The target was the JmjC domain of human lysine-specific demethylase 4B.

Target sequence: VAQWNIGSLRTILDMVERECGTIIEGVNTPYLYFGMWKTTFAWHTEDMDLYSINYLHFGEPKSWYAIPPEHGKRLERLAIGFFPGSSQGCDAFLRHKMTLISPIILKKYGIPFSRITQEAGEFMITFPYGYHAGFNHGFNCAESTNFATLRWIDYGKVATQCTC

Starting minibinder sequence: MIEIGPDDPHFERIRDLLDDLSRLYRERGSDLSPAQLARRYGLKVPPDATPEQIVAALRERAAR

Structure prediction before any mutation:
Amino acid sequence: VAQWNIGSLRTILDMVERECGTIIEGVNTPYLYFGMWKTTFAWHTEDMDLYSINYLHFGEPKSWYAIPPEHGKRLERLAIGFFPGSSQGCDAFLRHKMTLISPIILKKYGIPFSRITQEAGEFMITFPYGYHAGFNHGFNCAESTNFATLRWIDYGKVATQCTC
Amino acid sequence: MIEIGPDDPHFERIRDLLDDLSRLYRERGSDLSPAQLARRYGLKVPPDATPEQIVAALRERAAR
Repeated sequence: VAQWNIGSLRTILDMVERECGTIIEGVNTPYLYFGMWKTTFAWHTEDMDLYSINYLHFGEPKSWYAIPPEHGKRLERLAIGFFPGSSQGCDAFLRHKMTLISPIILKKYGIPFSRITQEAGEFMITFPYGYHAGFNHGFNCAESTNFATLRWIDYGKVATQCTC
Repeated sequence: MIEIGPDDPHFERIRDLLDDLSRLYRERGSDLSPAQLARRYGLKVPPDATPEQIVAALRERAAR
């Protein structure tokens, strides 16, 4: 954890392999995020519907809302209904990460979701085709990486791509 | 929100700096603000530094 180095990453990836299956090498591309007070991230799945792992380095918590992959199509249909202009412009407009849908609306339309608050020093893993959104409680810094396992392959084959 | 990807020419150096900041944060407890953490580490930022100022200081340090 001290440096999110090969050693620390290796330890977490060992746990991931036990739970999620063998990790396919060569897919990991890390990104750094600096969250700000009450900033949000919109509903999305990862590129190619990959897994992601997110480590919160320091700062205020990050809260997440997550929809099980088996209910992702329900979110897509709801989004099309609320934003028909956006859906006509792109087959995968949610990938633009500009669509905010409140948990109150999800609850009203019966779409299952979980809420999880991540504190500094904690990891968050999202699963293939798992829609997620959230917000930062204040200034924080996170590091995120996409990854794949053998279980991801079928998801990757059918992942919808942005047509813009 | 500020995103830094691997296309940034200083990406790996910034990652190294963040690892240092993470270690310091853990050693000194979670009651430090990010600005206090940055200043404790030695970055030249004001005591009320904004996120943009802290990121800029990280980039500057990485470029050395």

However plausible they look, the structures and binding effects described here were computed, not measured.

## Trial 1: Positions 23 and 37

Think of the binder mutations p.Arg23Tyr + p.Leu37His as a downgrade to predicted binding, relative to the starting baseline. Position 23 made no stable contact as either residue. Leu37 had rested against the target's Phe58, and the more polar histidine gave up that hydrophobic contact, a plausible source of the loss. The binder's Ser22 also lost a hydrogen bond to target His57.

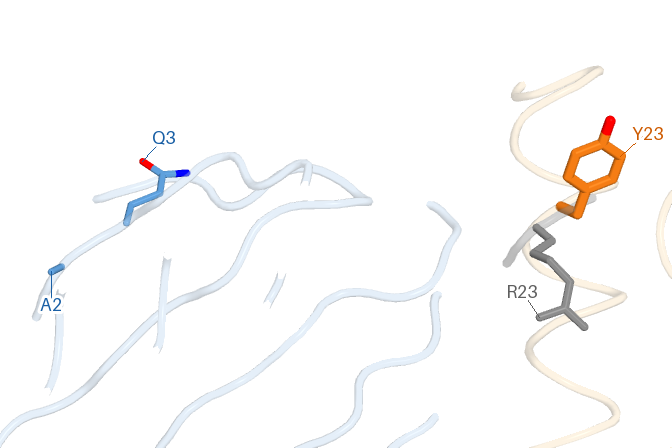
The p.Arg23Tyr site, with the old side chain in gray, the new one in orange, and target residues Ala2 and Gln3 in blue. Dashes in these pictures mark polar contacts in a single prediction; the discussion ignores those that don't recur across predictions.

## Trial 2: Positions 1 and 4

With p.Met1Leu + p.Ile4His, predicted binding weakened sharply, and the binder could not be placed reliably. Met1 had touched the target's Tyr33, while Ile4 had held target Leu32 through both backbone hydrogen bonding and side-chain packing. Histidine may have suited that greasy spot poorly, though the two mutations were not tested apart.

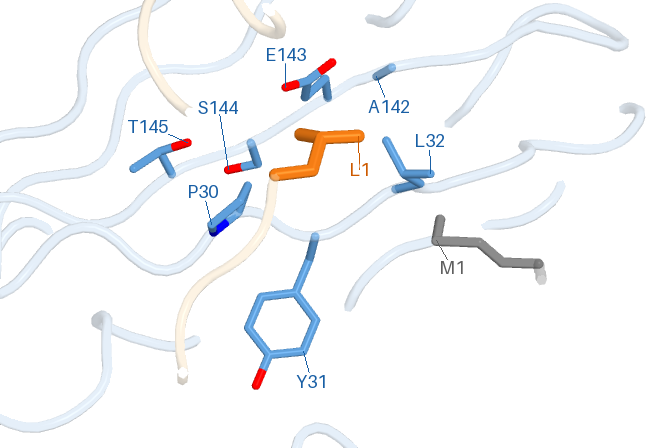
The p.Met1Leu site, overlaid on the earlier pose, with target residues including Pro30, Tyr31 and Leu32.

## Trial 3: Positions 11 and 54

The p.Phe11Tyr + p.Ile54Thr mutations boosted predicted affinity and became the new baseline. In the binder's first helix, Phe11 had lain against the target's Pro30, Tyr31 and Leu32. Tyrosine narrowed that packing to Pro30 but hydrogen-bonded to its backbone, presumably through the added hydroxyl. In the third helix, the smaller Thr54 kept isoleucine's contact with target Phe139.

Elsewhere, binder Ile2 stopped packing against target Phe34, and binder Ser22 lost its bond to the backbone of target His57. The new hydrogen bond is an appealing explanation for the net gain, but either mutation could have contributed.

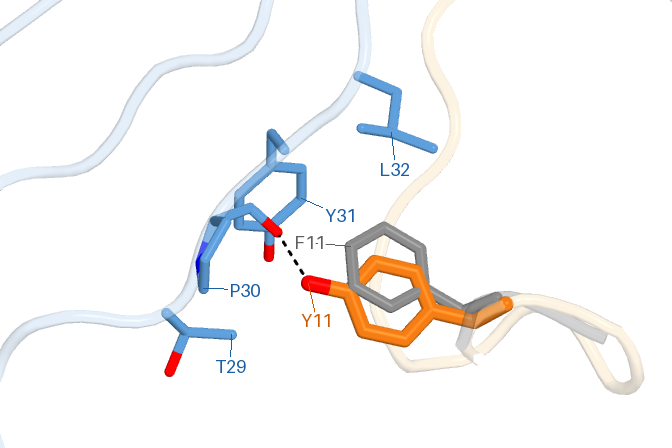
The p.Phe11Tyr site with target Thr29, Pro30, Tyr31 and Leu32.

## Trial 4: Positions 37 and 52

Think of p.Leu37Tyr + p.Glu52Val as a major downgrade to modelled binding. Like histidine before it, tyrosine at position 37 in the second helix lost the contact with target Phe58. Position 52 only grazed target Met36 either way. The binder's Tyr11 also switched its hydrogen bond from the target's Pro30 backbone to Glu143, suggesting that the disturbance spread to the first helix.

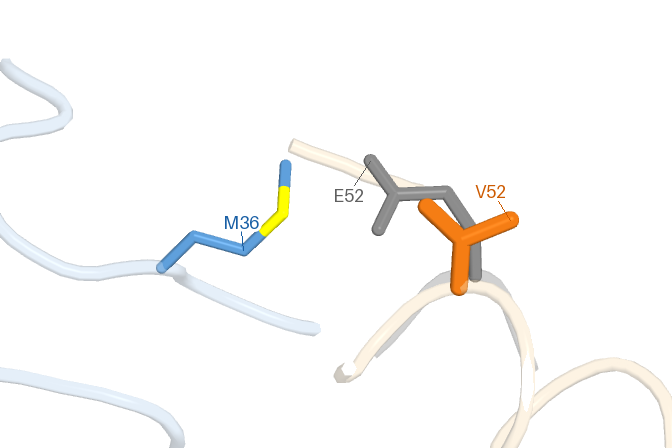
The p.Glu52Val site with target Met36.

## Trial 5: Positions 11 and 26

With p.Tyr11Trp + p.Arg26Tyr, computed binding fell steeply. Trp11 covered the target's Pro30, Tyr31 and Leu32 but lacked the bond to the Pro30 backbone. Tyr26, replacing a scarcely engaged arginine, hydrogen-bonded to the target's Tyr55 and Gly121 backbone. Those gains apparently could not offset the losses, which included binder Arg15 pulling away from target Pro30 and Leu32, and binder Leu18 from target Phe34.

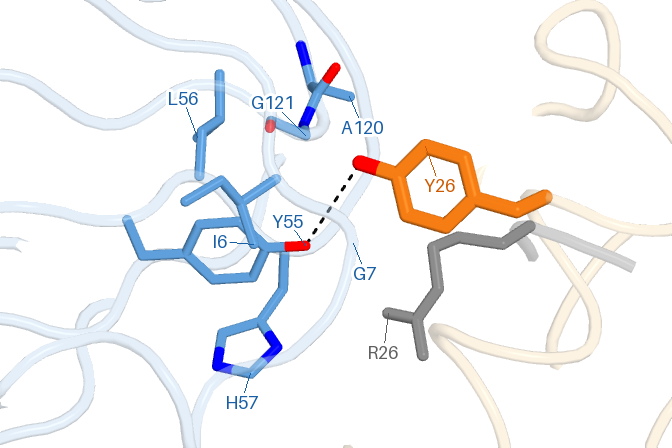
The p.Arg26Tyr site with target residues including Gly7, Tyr55 and Gly121.

## Trial 6: Positions 2 and 22

The p.Ile2Thr + p.Ser22Phe mutations severely compromised predicted affinity, leaving no trustworthy model of the complex. Ile2 had paired its backbone with target Phe34, which threonine could in principle also do. Ser22 had sat against target His57 and hydrogen-bonded to it. Phenylalanine has no hydroxyl for that bond and may have been too bulky for the space.

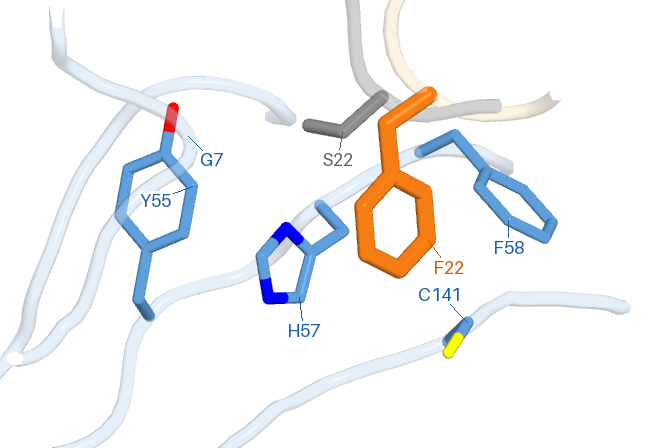
The p.Ser22Phe site with target residues including Tyr55, His57 and Phe58.

## Trial 7: Positions 2 and 25

Think of p.Ile2Ala + p.Tyr25Arg as a large step down in expected binding. No dependable bound structure emerged, so only the old contacts offered clues. Tyr25 had leaned on the target's Phe58 and Ala120, a nonpolar patch that probably suited a ring better than a charge. Alanine also favors strands less than isoleucine does, which may have loosened the pairing with target Phe34.

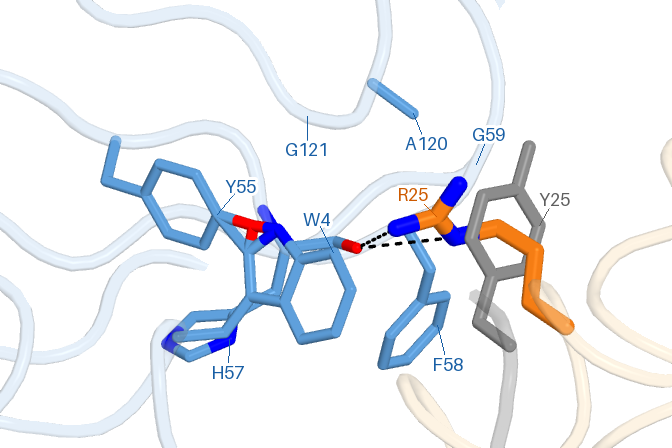
The p.Tyr25Arg site with target residues including Phe58 and Ala120.

## Trial 8: Positions 15 and 58

With p.Arg15Gln + p.Leu58Glu, predicted binding weakened greatly, and the binder's placement became uncertain. Arg15 had formed a salt bridge with target Glu143, which neutral glutamine cannot reproduce. The binder's Leu58 had covered target Phe34, where glutamate would put a charge against a hydrophobic ring. Either change could have been costly.

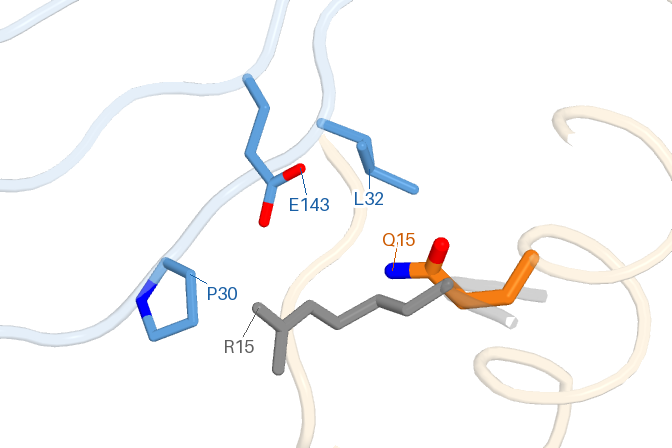
The p.Arg15Gln site with target Pro30, Leu32 and Glu143.

## Trial 9: Positions 15 and 54

The p.Arg15Lys + p.Thr54Pro mutations badly compromised computed affinity and yielded no convincing complex. Lysine kept the positive charge but may not have matched arginine's reach to target Glu143 or its fit against Pro30 and Leu32. Proline, which lacks a backbone NH, could have distorted the third helix where Thr54 had met target Phe139.

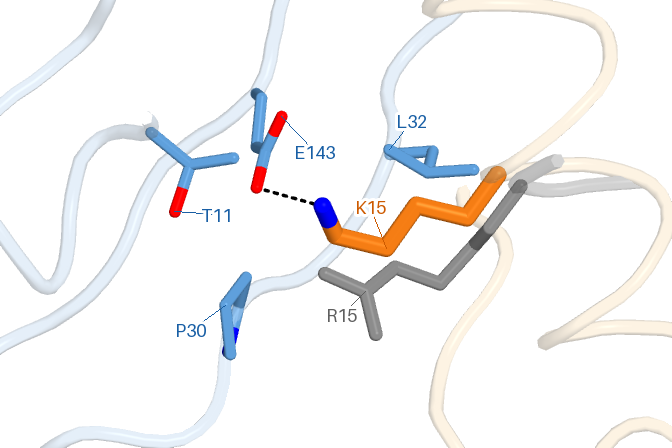
The p.Arg15Lys site with target Thr11, Pro30, Leu32 and Glu143.

## Trial 10: Positions 18 and 55

Think of p.Leu18Trp + p.Val55Leu as a severe downgrade to predicted binding, with the bound arrangement left unresolved. Leu18 had nestled among the target's Leu32, Phe34, Phe58 and Cys141, and Val55 had touched the same Phe34. Both replacements were larger, tryptophan especially, so crowding at the center of the interface seems likely.

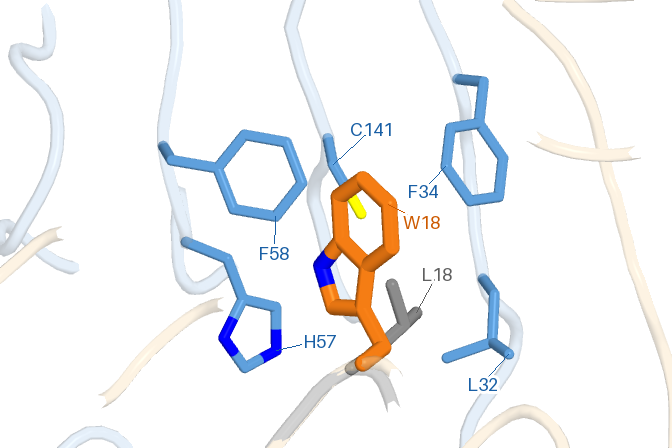
The p.Leu18Trp site, overlaid on the earlier pose, with target Leu32, Phe34, His57, Phe58 and Cys141.

## Trial 11: Positions 2 and 54

With p.Ile2Leu + p.Thr54Ile, modelled binding weakened. Leu2 kept the backbone pairing with target Phe34 and added packing against it, while the restored Ile54 still touched target Phe139. The binder's Ser22 even regained its bond to the backbone of target His57. These contacts did not explain the decline.

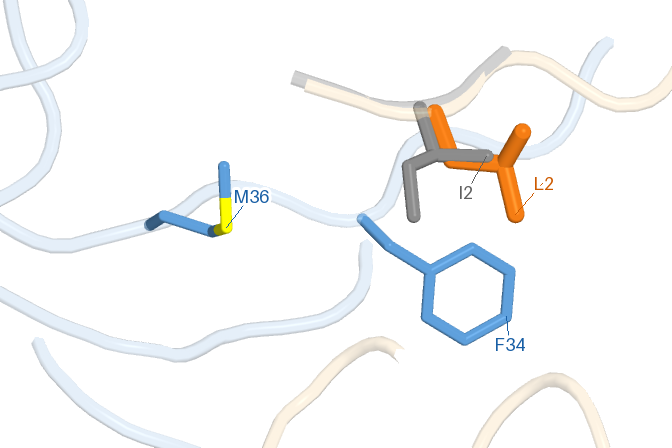
The p.Ile2Leu site with target Phe34 and Met36.

## Trial 12: Positions 18 and 21

The p.Leu18Tyr + p.Leu21Gln mutations cut deeply into predicted affinity, and no reliable pose was found. Both leucines had pressed against target Phe58 from the first helix. A bulky tyrosine and a polar glutamine probably spoiled the shape and hydrophobic character of that helical face.

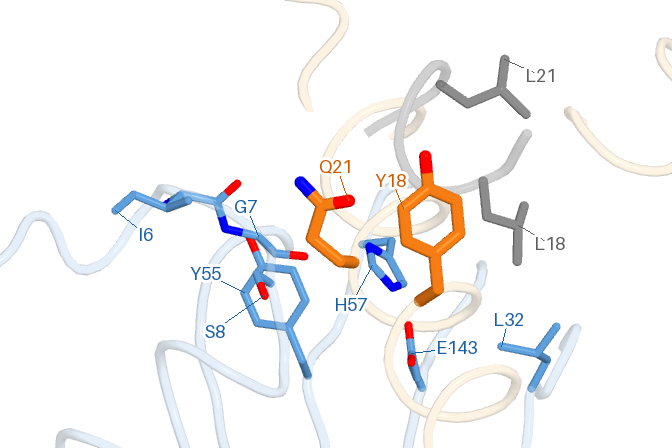
The p.Leu18Tyr + p.Leu21Gln sites, overlaid on the earlier pose, with target residues including Leu32, Tyr55 and His57.

## Trial 13: Positions 51 and 54

Think of p.Pro51Ala + p.Thr54Asn as a big downgrade to expected binding. Ala51 still reached the target's Met36 and Phe139, and Asn54 also kept Phe139, so the local contacts offered little explanation. The binder's Pro34 did lose touch with target Phe58, hinting that changes in the third helix had shifted the second.

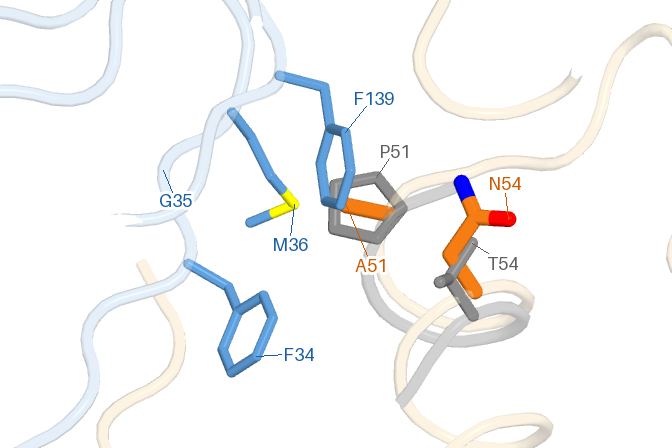
The p.Pro51Ala + p.Thr54Asn sites with target Phe34, Gly35, Met36 and Phe139.

## Trial 14: Positions 4 and 34

With p.Ile4Val + p.Pro34Leu, predicted binding dropped sharply. Val4 preserved the contacts with target Leu32 and Phe34, while Leu34 kept target Phe58 and Phe139 but lost Gly59. Farther off, the binder's Tyr11 and Arg15 both stopped packing against target Pro30, and Arg15 also left target Leu32. The mutations may have changed how the first helix was seated.

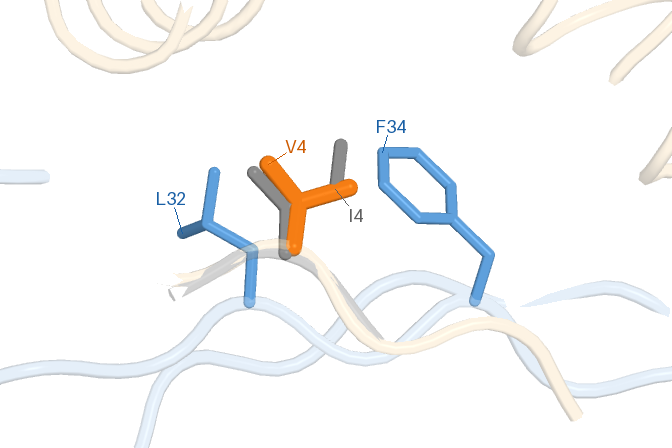
The p.Ile4Val site with target Leu32 and Phe34.

## Trial 15: Positions 3 and 5

The p.Glu3Tyr + p.Gly5Val mutations heavily compromised modelled affinity. Tyr3 stayed against the target's Tyr31 and Tyr33 but lost glutamate's hydrogen bond to Tyr33. Val5 made firmer contact with target Tyr31 than glycine had. However, glycine allows backbone angles that valine resists, so strain in the binder's loop may have added to the cost of the missing bond.

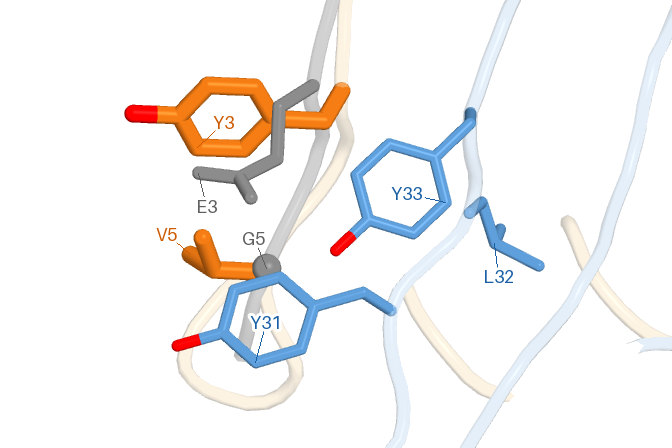
The p.Glu3Tyr + p.Gly5Val sites with target Tyr31, Leu32 and Tyr33.

## Trial 16: Positions 11 and 18

Think of p.Tyr11Ile + p.Leu18Met as a steep downgrade to computed binding. Ile11 touched target Leu32 but gave up both packing and hydrogen bonding at Pro30. Flexible Met18 kept leucine's partners and added target His57. Binder Pro6 also slipped off target Thr29, so a looser hold on that target loop is a reasonable reading.

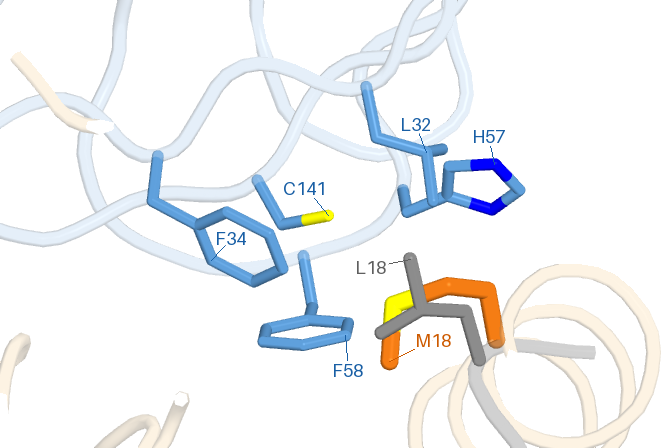
The p.Leu18Met site with target Leu32, Phe34, His57, Phe58 and Cys141.

## Trial 17: Positions 18 and 49

With p.Leu18Val + p.Ala49Ile, predicted binding weakened. The shorter Val18 kept the target's Leu32 and Cys141 but exchanged Phe34 and Phe58 for His57. In a binder loop, Ile49 settled against target Phe139, which alanine had only brushed. Binder Pro51 and Thr54 gained contact with target Phe34, while binder Pro34 lost target Phe58 and Gly59, perhaps an unfavorable trade between helices.

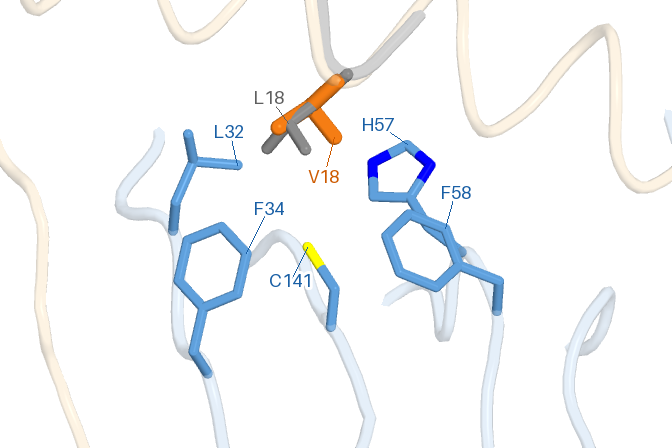
The p.Leu18Val site with target Leu32, Phe34, His57, Phe58 and Cys141.

## Trial 18: Positions 18 and 26

The p.Leu18Val + p.Arg26Asn mutations boosted predicted affinity and were carried into the baseline. Val18 again met the target's Leu32, His57 and Cys141, and Asn26 only skimmed target Tyr55. Binder Ile4 stopped packing against target Leu32, as it had in trial 17.

This time, though, binder Pro34 kept its contacts. The same valine had now appeared in both a loss and a gain, suggesting that its partner mutation mattered. Neither change was tested alone, and the contacts gave no clear reason for the improvement.

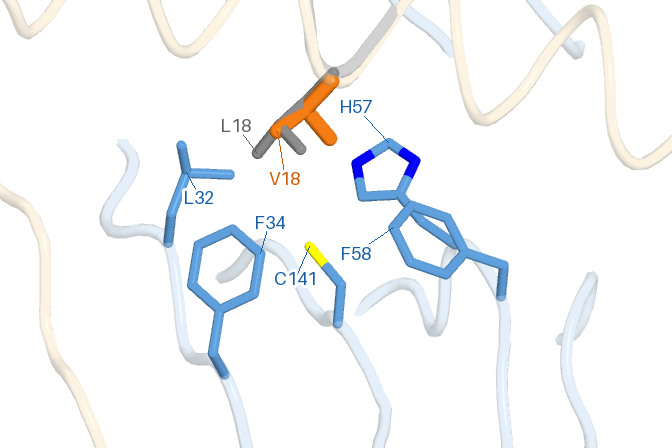
The p.Leu18Val site with target Leu32, Phe34, His57, Phe58 and Cys141.

## Trial 19: Positions 11 and 18 revisited

Think of p.Tyr11Asp + p.Val18Ile as a major downgrade to predicted binding, with no credible placement for the binder. Aspartate is short and normally cannot donate a side-chain hydrogen bond, so it was unlikely to replace tyrosine at the target's Pro30 backbone. Isoleucine added a little bulk near target Leu32, His57 and Cys141, but its share of the loss was unclear.

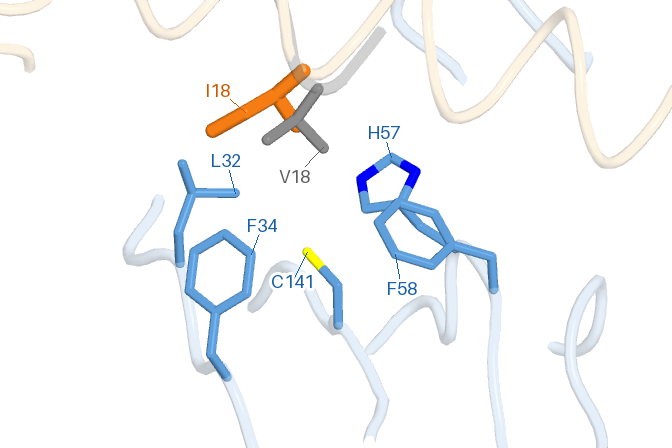
The p.Val18Ile site, overlaid on the earlier pose, with target Leu32, Phe34, His57, Phe58 and Cys141.

## What this target wants from a binder

The design with the best predicted binding came from trial 18 and carried p.Phe11Tyr + p.Leu18Val + p.Arg26Asn + p.Ile54Thr. Its interface was modelled with confidence.

Final sequence: MIEIGPDDPHYERIRDLVDDLSRLYNERGSDLSPAQLARRYGLKVPPDATPEQTVAALRERAAR

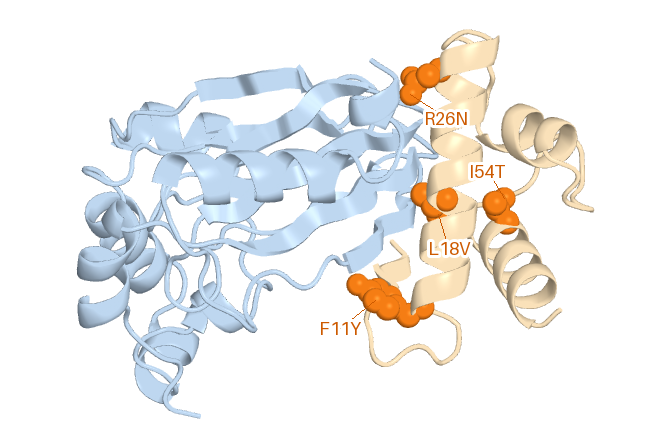
The final complex, with the target in pale blue, the binder in pale orange, and side chains that differ from the start as orange spheres.

The predictions favored a short binder strand, with Ile2 and Ile4 pairing their backbones with target Phe34 and Leu32, and binder Glu3 hydrogen-bonding to target Tyr33. Along the first helix, they favored well-placed polar groups: Tyr11 for the target's Pro30 backbone, Arg15 for target Glu143, and Ser22 for target His57. Binder Asp19, which was never varied, formed a salt bridge with target Arg10 in the final model.

The rest of the favored interface was largely hydrophobic. Position 18 did best with a compact aliphatic residue, valine when paired with Asn26. The binder's Leu21, Tyr25, Pro34 and Leu37 surrounded target Phe58, its Val55 and Leu58 covered target Phe34, and its small Pro51 and Thr54 met target Phe139.

The predictions disfavored designs with large rings at binder positions 18 or 22, histidine or tyrosine at 37, polar or charged replacements at 4, 21, 25 or 58, or substitutions for Tyr11, Arg15 or Thr54. Because every mutation came with a partner, these are patterns rather than verdicts on single residues. Several variants gained contacts and still fared worse, so the predictions favored preserving the fit of the whole interface over adding a contact at its edge.